# Side-chain replacements in a nanobody against CsbD

The target was the general stress protein CsbD from Chitinophaga: MNIRGYQWSVLKKLLKQRFSELSDEDLVFERGKERELYSRLERKTGKSQEDVARIIKGMQQAYLQQSTLL

The starting binder was a nanobody (VHH) of 122 residues: QVQLVESGGGLVQAGGSLRLSCAASGRTSSIFTMAWFRRAPGKEREFVAAIREFDGRTYYTDSVKGRFTISRDHAKNTVSLQMNSLRPEDTAVYYCAAIGFDLRTERLAISWGQGTRVTVSA

This is the structural model for those sequences.
């Protein structure tokens, strides 16, 4: 998963809407530390890392797709 | 889950100005971009202008650059299109669009308003 910084601010908002138990501290992300993020979100949400990754990828894909409409 | 209501359309002479407005309600926090599209008689719907929610960056189709200005009021959840130096070829139904992420389907979703008619007479 390759997330750019500006995409992450959008994705954070979507993740907090999807999972209301998450805080900004839970959503600290650094490139190269995706596994730590997924593990933390798995613990906080109860979703498997695979499900978390799928949800994040879907959000990212949707954000990238909207640019083709402009 | 996003409702859009346009206003401000009408009849105007060439060279004149109009200001379109679009109010968004519902699940507006999942919106990536607010945009205006238009459909002229006998043509397909085309992109006019957009403003990206994340950073406020604006985009315009070439034929309106320098004449149209899109702006966003986050407090009122509205987007506006200031249309100056109008030409007969700007005659169209103008549609507000909200482009975002649908949390239920986990996919890109576009919400459309009903449209507001703009007629520019020679």
């Amino acid at each position: 998963m390759n997330i750019r910084g500006y995409q992450w601010s959008v994705l954070k908002k979507l993740l907090k809407q999807r999972f209301s138990e998450l805080s900004d501290e839970d959503l600290v992300f650094e490139r190269g530390k995706e596994r730590e993020l997924y593990s933390r979100l798995e613990r906080k949400t109860g979703k498997s890392q695979e499900d978390v990754a799928r949800i994040i990828k879907g959000m990212q894909q949707a954000y990238l797709q909207q640019s083709t409409l402009l | 889950q996003v409702q859009l209501v346009e206003s401000g359309g009408g009849l105007v002479q060439a060279g004149g100005s109009l200001r379109l407005s679009c109010a968004a309600s519902g699940r507006t926090s999942s919106i990536f971009t607010m945009a205006w599209f238009r459909r002229a008689p006998g043509k397909e719907r085309e992109f006019v202008a957009a403003i990206r929610e994340f950073d406020g960056r604006t985009y315009y189709t070439d034929s309106v650059k320098g004449r149209f200005t899109i702006s966003r009021d986050h407090a009122k959840n509205t987007v506006s299109l200031q249309m100056n130096s109008l030409r007969p070829e700007d005659t169209a139904v103008y549609y507000c669009a909200a482009i975002g992420f649908d949390l239920r389907t986990e996919r890109l979703a576009i919400s459309w308003g009903q449209g507001t008619r703009v007629t520019v007479s020679a």

The site was mostly helical. It combined the target's nonpolar V10, L14, M59, A62 and L69 with polar Q17 and Q66, charged R18 and R54, and L70 in a loop. All three of the nanobody's binding loops (CDRs) and part of its framework met this surface.

All structures and binding effects described here were computed, not measured. Residues are numbered sequentially along each chain, not by an antibody scheme. Each variant was compared with the reference, meaning the best design up to that point.

## 1. S30F

The predicted effect of S30F was better target engagement than in the starting design. In CDR1, serine had only grazed target L14 and Q17. Phenylalanine packed against both and against R18, while its backbone hydrogen-bonded to Q17. The ring probably buried surface that serine left exposed. This variant became the reference.

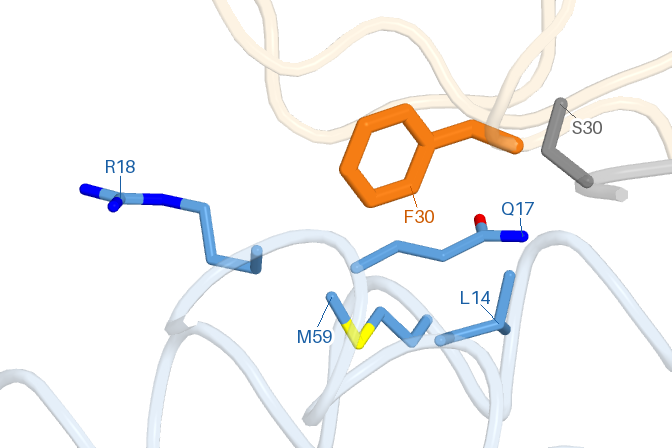
S30F is shown with the old side chain in gray, the new one in orange, and target L14, Q17, R18 and M59 in blue. Here and below, any dashes link polar atoms that lie close in one sampled model; a bond that most other predictions lack is treated as absent in the text.

## 2. F101R

The binder was modified through F101R, and its predicted affinity fell sharply. The CDR3 phenylalanine had rested on target G58, M59 and A62, whereas the variant could not be placed reliably. This nonpolar patch probably offered nothing to offset a buried charge. F101 was retained.

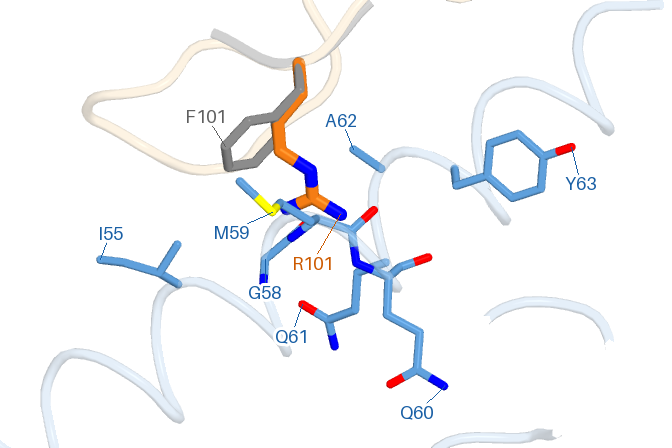
F101R is laid onto the earlier design's pose, beside target G58, M59 and A62.

## 3. F101L

F101L appeared to impair modelled binding and was set aside. Leucine kept the contact with target M59 but lost G58 and A62, and several contacts elsewhere rearranged. Hydrophobicity alone seemed insufficient, perhaps because a broad ring better covers the shallow surface formed by glycine and alanine.

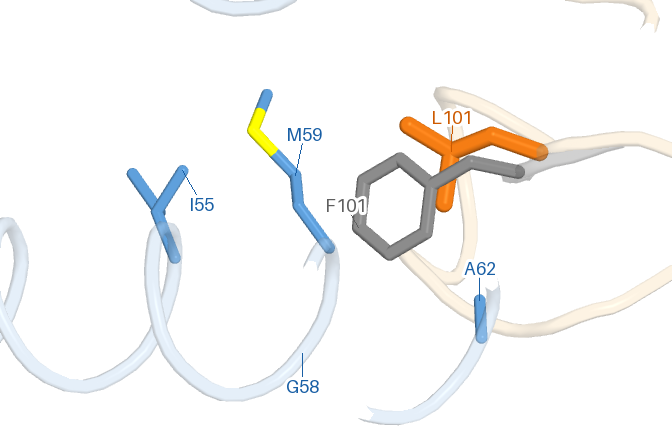
F101L is shown against target I55, G58, M59 and A62.

## 4. R52F

For R52F, the computed binding outlook was positive. This CDR2 position exchanged a hydrogen bond to target Y63 for packing against target L70, although binder T33 and F101 each lost some packing. Covering a leucine with a nonpolar ring may have been worth more than a hydrogen bond for which water competes. The new reference carried S30F and R52F.

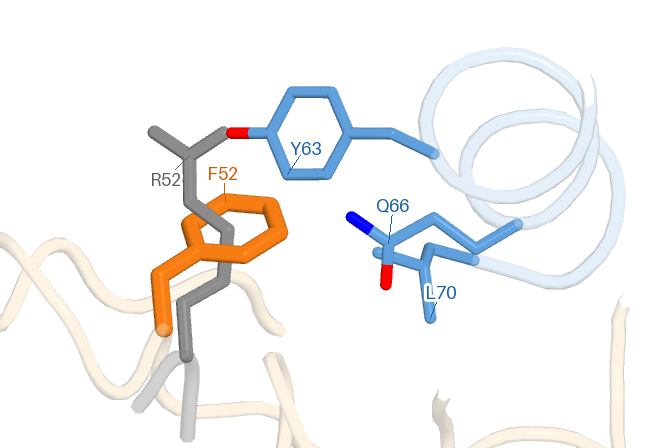
R52F is shown with target Y63, Q66 and L70.

## 5. F54G

The consequence of F54G was much worse predicted binding. The CDR2 ring had covered target V10, K13 and L14, while glycine merely brushed Y6, V10 and Y63. A new salt bridge from binder E53 to target K13 apparently could not repay the lost packing, and binder F30 also lost contacts. The reference stood.

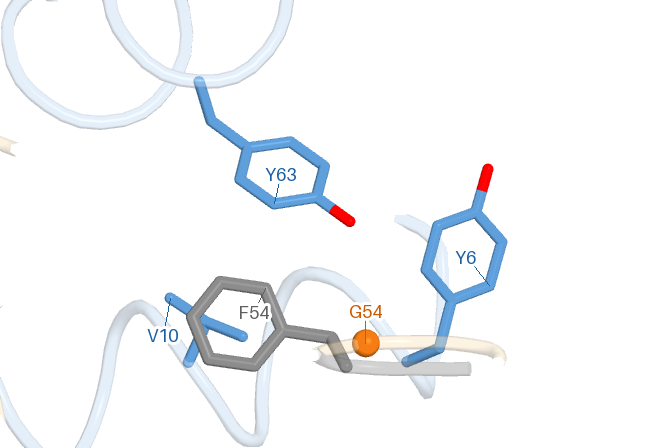
F54G is shown near target Y6, V10 and Y63, with the old binder laid onto the new pose.

## 6. F101Y

In variant F101Y, predicted binding was preserved. Tyrosine lay on target G58 and M59 just as phenylalanine had, suggesting that the ring mattered and the added hydroxyl was tolerated. The reference did not change.

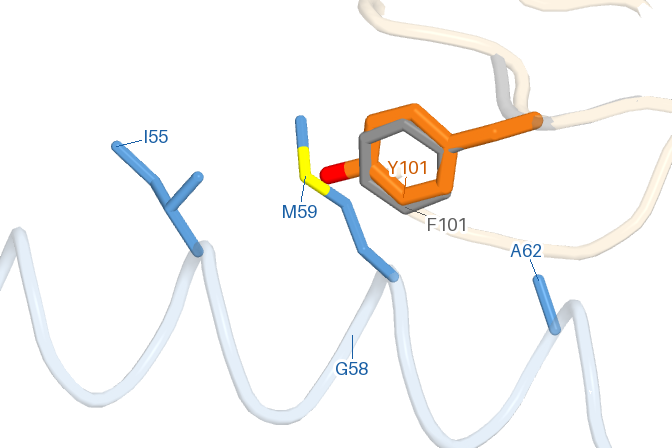
F101Y is shown beside target I55, G58, M59 and A62.

## 7. I99N

The computed effect of I99N was greatly reduced engagement, and no dependable pose emerged. In the reference, this CDR3 isoleucine only skimmed target Q66 and L70, so its contacts did not explain so large a loss. It may have supported the loop's shape, and it was retained.

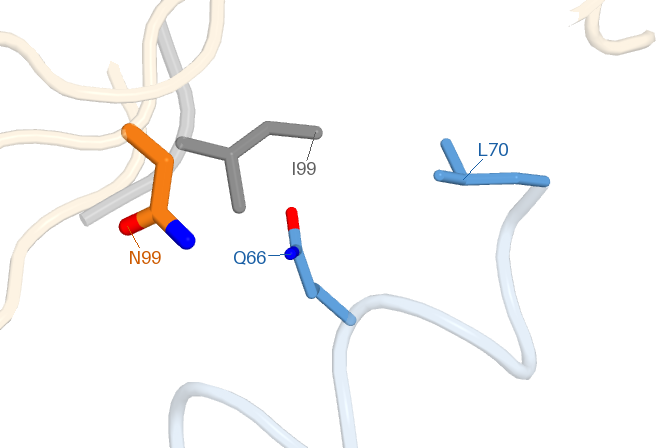
I99N is laid onto the earlier design's pose, near target Q66 and L70.

## 8. F32I and L103I

F32I and L103I were introduced together, and predicted affinity fell steeply. Binder F32 in CDR1 had nestled among target L14, A62, Y63 and Q66, and binder L103 in CDR3 had leaned on target R18. The variant had no reliable pose and was dropped. Loss of the central ring was a plausible cause, but neither replacement was tested alone.

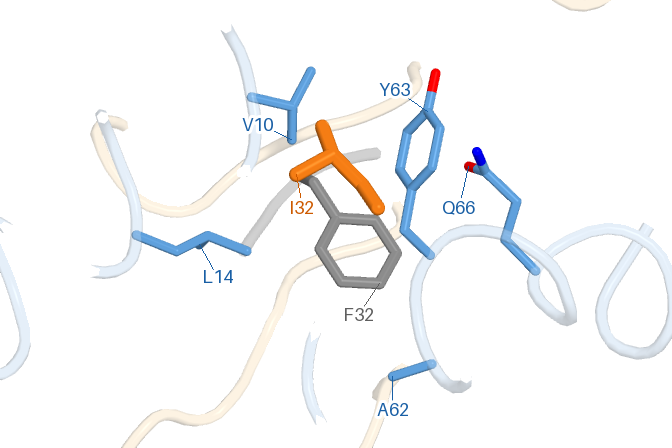
F32I is shown among target V10, L14, A62, Y63 and Q66.

## 9. F30S

The reversion F30S appeared to weaken predicted binding. Packing against target L14, Q17 and R18 dwindled to light contact, and the backbone hydrogen bond to Q17 disappeared. This mirrored variant 1, and F30 stayed.

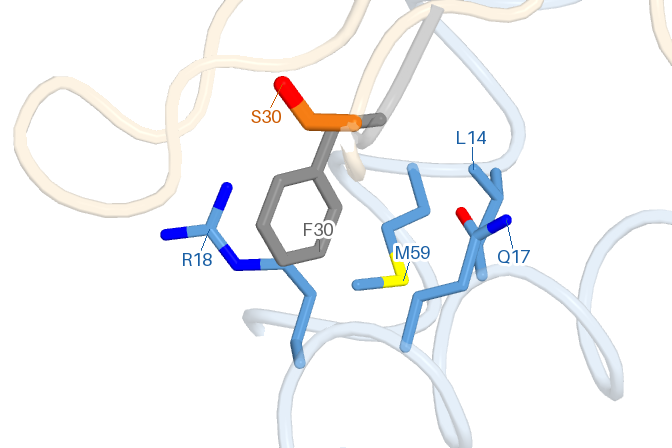
F30S is shown with target L14, Q17, R18 and M59.

## 10. F54G and F101Y

For F54G with F101Y, the predicted outlook was negative. Glycine again gave up the packing on target V10, K13 and L14, while tyrosine lay against target L14, M59 and A62. The loss was milder than with F54G alone, so tyrosine may have compensated in part. The pair was not kept.

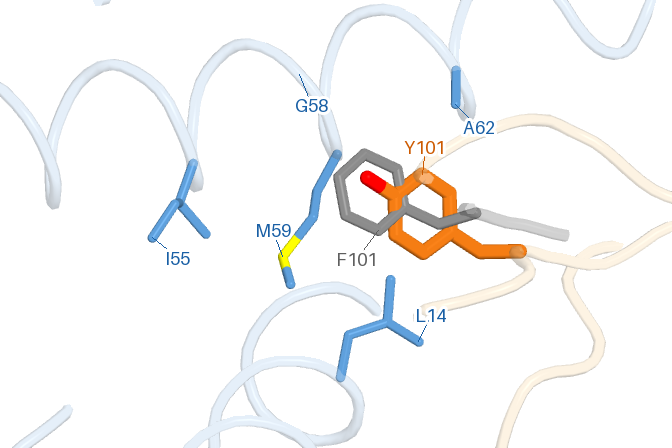
F101Y is shown in this variant beside target L14, G58, M59 and A62.

## 11. F101L and I110F

Combining F101L with I110F made computed binding much worse. Binder F101 had covered target G58 and M59, and binder I110 in CDR3 had met target L69, but the variant gave no trustworthy pose. F101L had cost less in an earlier reference, so the bulkier residue at 110 may have added to the damage. Neither was adopted.

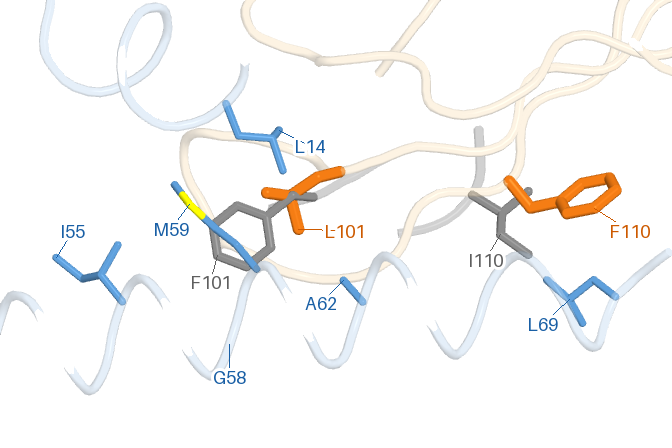
F101L and I110F are shown with target G58, M59, A62 and L69.

## 12. S29T and E106R

In the variant carrying S29T and E106R, predicted binding was greatly diminished. Binder E106 in CDR3 had formed a salt bridge with target R54, and arginine put a like charge there instead. Threonine in CDR1 lost serine's faint contact with target Q17. Repulsion was the likelier cause, although the replacements were not separated. Both were discarded.

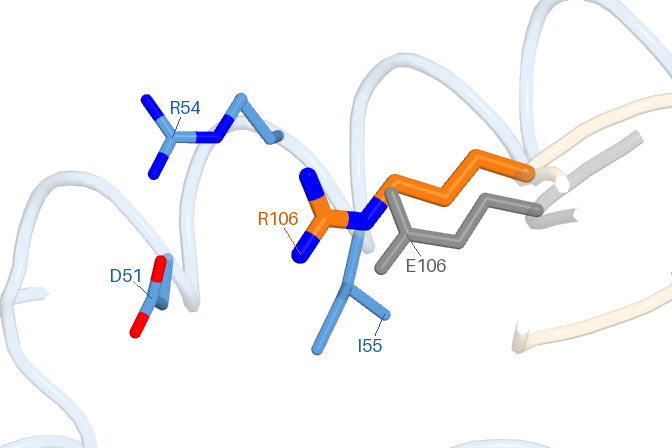
E106R is shown beside target D51, R54 and I55.

## 13. S29G

The modelled effect of S29G was reduced engagement, so serine was kept. Both residues made only glancing contact with target Q17, leaving the result unexplained by contacts. Glycine may have made CDR1 more flexible and costlier to order.

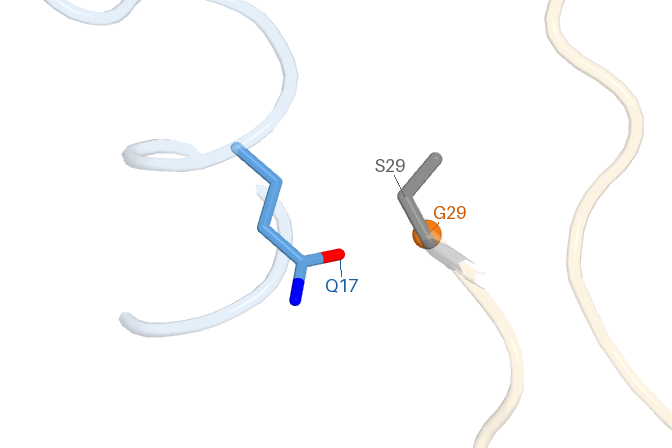
S29G is shown next to target Q17.

## 14. F30S and F101Y

When the binder received F30S and F101Y, its predicted affinity fell. Serine lost the ring's packing and the backbone hydrogen bond to target Q17, while tyrosine contacted target L14, M59 and A62. Variants 6 and 9 pointed to F30S as the cause. The reference was unchanged.

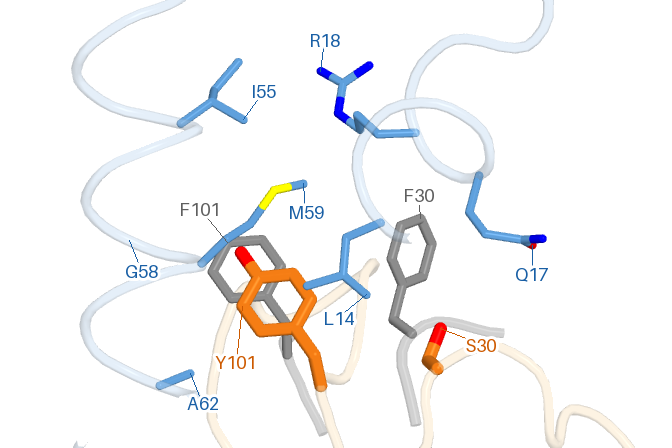
F30S and F101Y are shown with target L14, Q17, R18, M59 and A62.

## 15. F52S and L108H

F52S with L108H appeared to impair modelled binding severely. Position 52 traded packing on target L70 for a hydrogen bond to Q66. In CDR3, leucine had fitted against target A62, Q65 and Q66, whereas histidine met Q61 and A62, and the whole pose shifted. Either move toward polarity could have been responsible, and neither was kept.

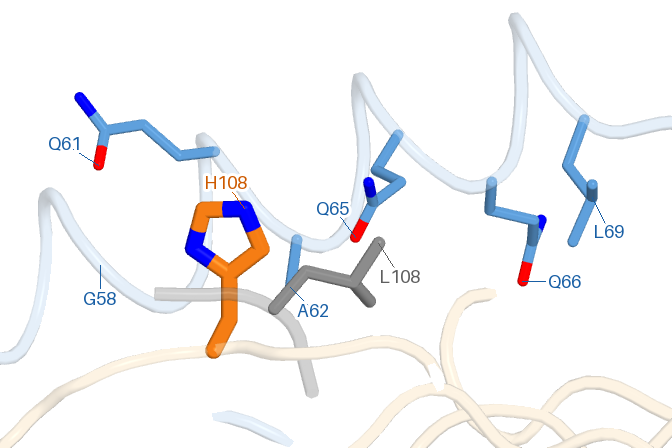
L108H is shown among target Q61, A62, Q65 and Q66.

## 16. F101Y and L103I

For F101Y with L103I, the computed outlook was positive, and both entered the reference. Tyrosine covered target A62 as well as G58 and M59, while isoleucine touched target R18 more lightly than leucine had. Because F101Y alone was neutral, L103I seemed to make the difference in this pairing. Its branched side chain may have helped seat the nearby ring, since its own contacts did not explain the gain.

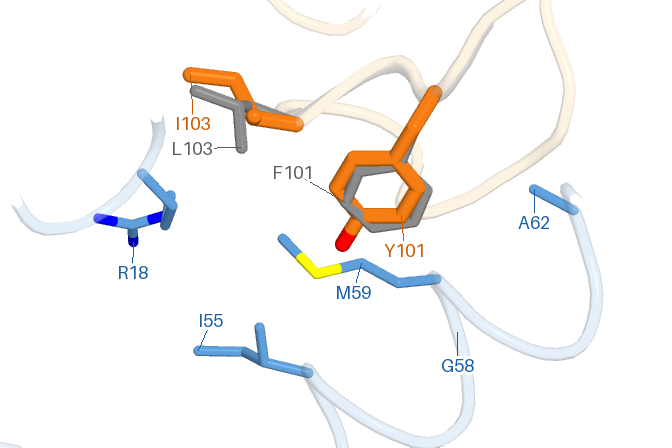
F101Y and L103I are shown with target R18, G58, M59 and A62.

## 17. I99V

The consequence of I99V was much worse predicted binding, and isoleucine was retained. It had packed against target L69 in the reference, but valine, one carbon smaller, scarcely reached Q66 and L69. Binder F30 also lost its hydrogen bond to target Q17, and binder F54 its packing on target L14. Together with I99N, this suggested a need for isoleucine's full nonpolar bulk.

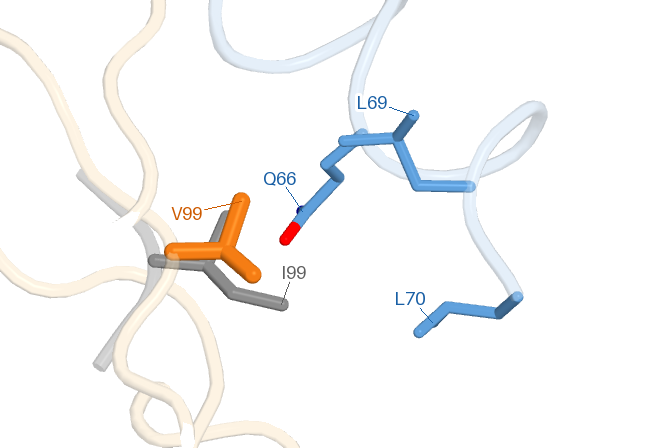
I99V is shown near target Q66, L69 and L70.

## What this target wants from a binder

The best design was variant 16, which carried S30F, R52F, F101Y and L103I and was predicted to bind far better than the start, with a confidently modelled interface.

Its sequence was: QVQLVESGGGLVQAGGSLRLSCAASGRTSFIFTMAWFRRAPGKEREFVAAIFEFDGRTYYTDSVKGRFTISRDHAKNTVSLQMNSLRPEDTAVYYCAAIGYDIRTERLAISWGQGTRVTVSA

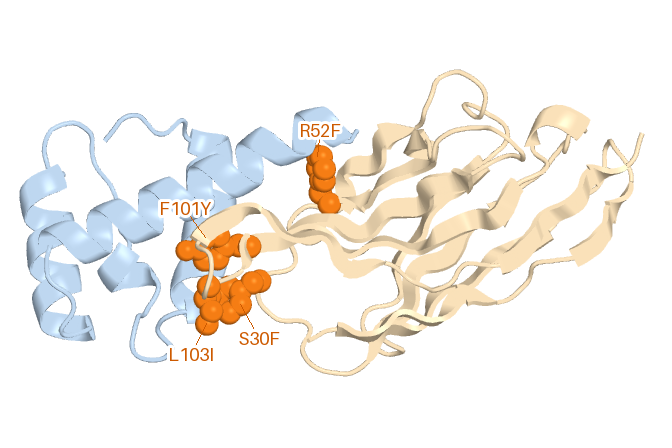
The final complex is shown with the target in pale blue, the binder in pale orange, and side chains that differ from the start as orange spheres.

The predictions favored broad aromatic coverage of the target. Binder F30 lay against target Q17 and R18, binder F52 against target L70, and binder F54 across target V10, K13 and L14. Binder F32 sat among target L14, A62, Y63 and Q66, although it was changed only as part of a pair. Position 101 did best with a ring over target G58, M59 and A62, particularly tyrosine accompanied by isoleucine at 103.

Around these rings, the favored design kept aliphatic side chains, with I99 and I110 on target L69, and L108 on target A62, Q65 and Q66. It also kept a hydrogen bond from binder T33 to target Q66, an acidic E106 opposite target R54, and serine at binder position 29.

The predictions argued against removing the rings, shortening I99 or making it polar, and placing arginine at 101 or glycine at 29. Less directly, paired replacements also cautioned against a positive charge facing target R54 and against polar residues at binder positions 52 and 108.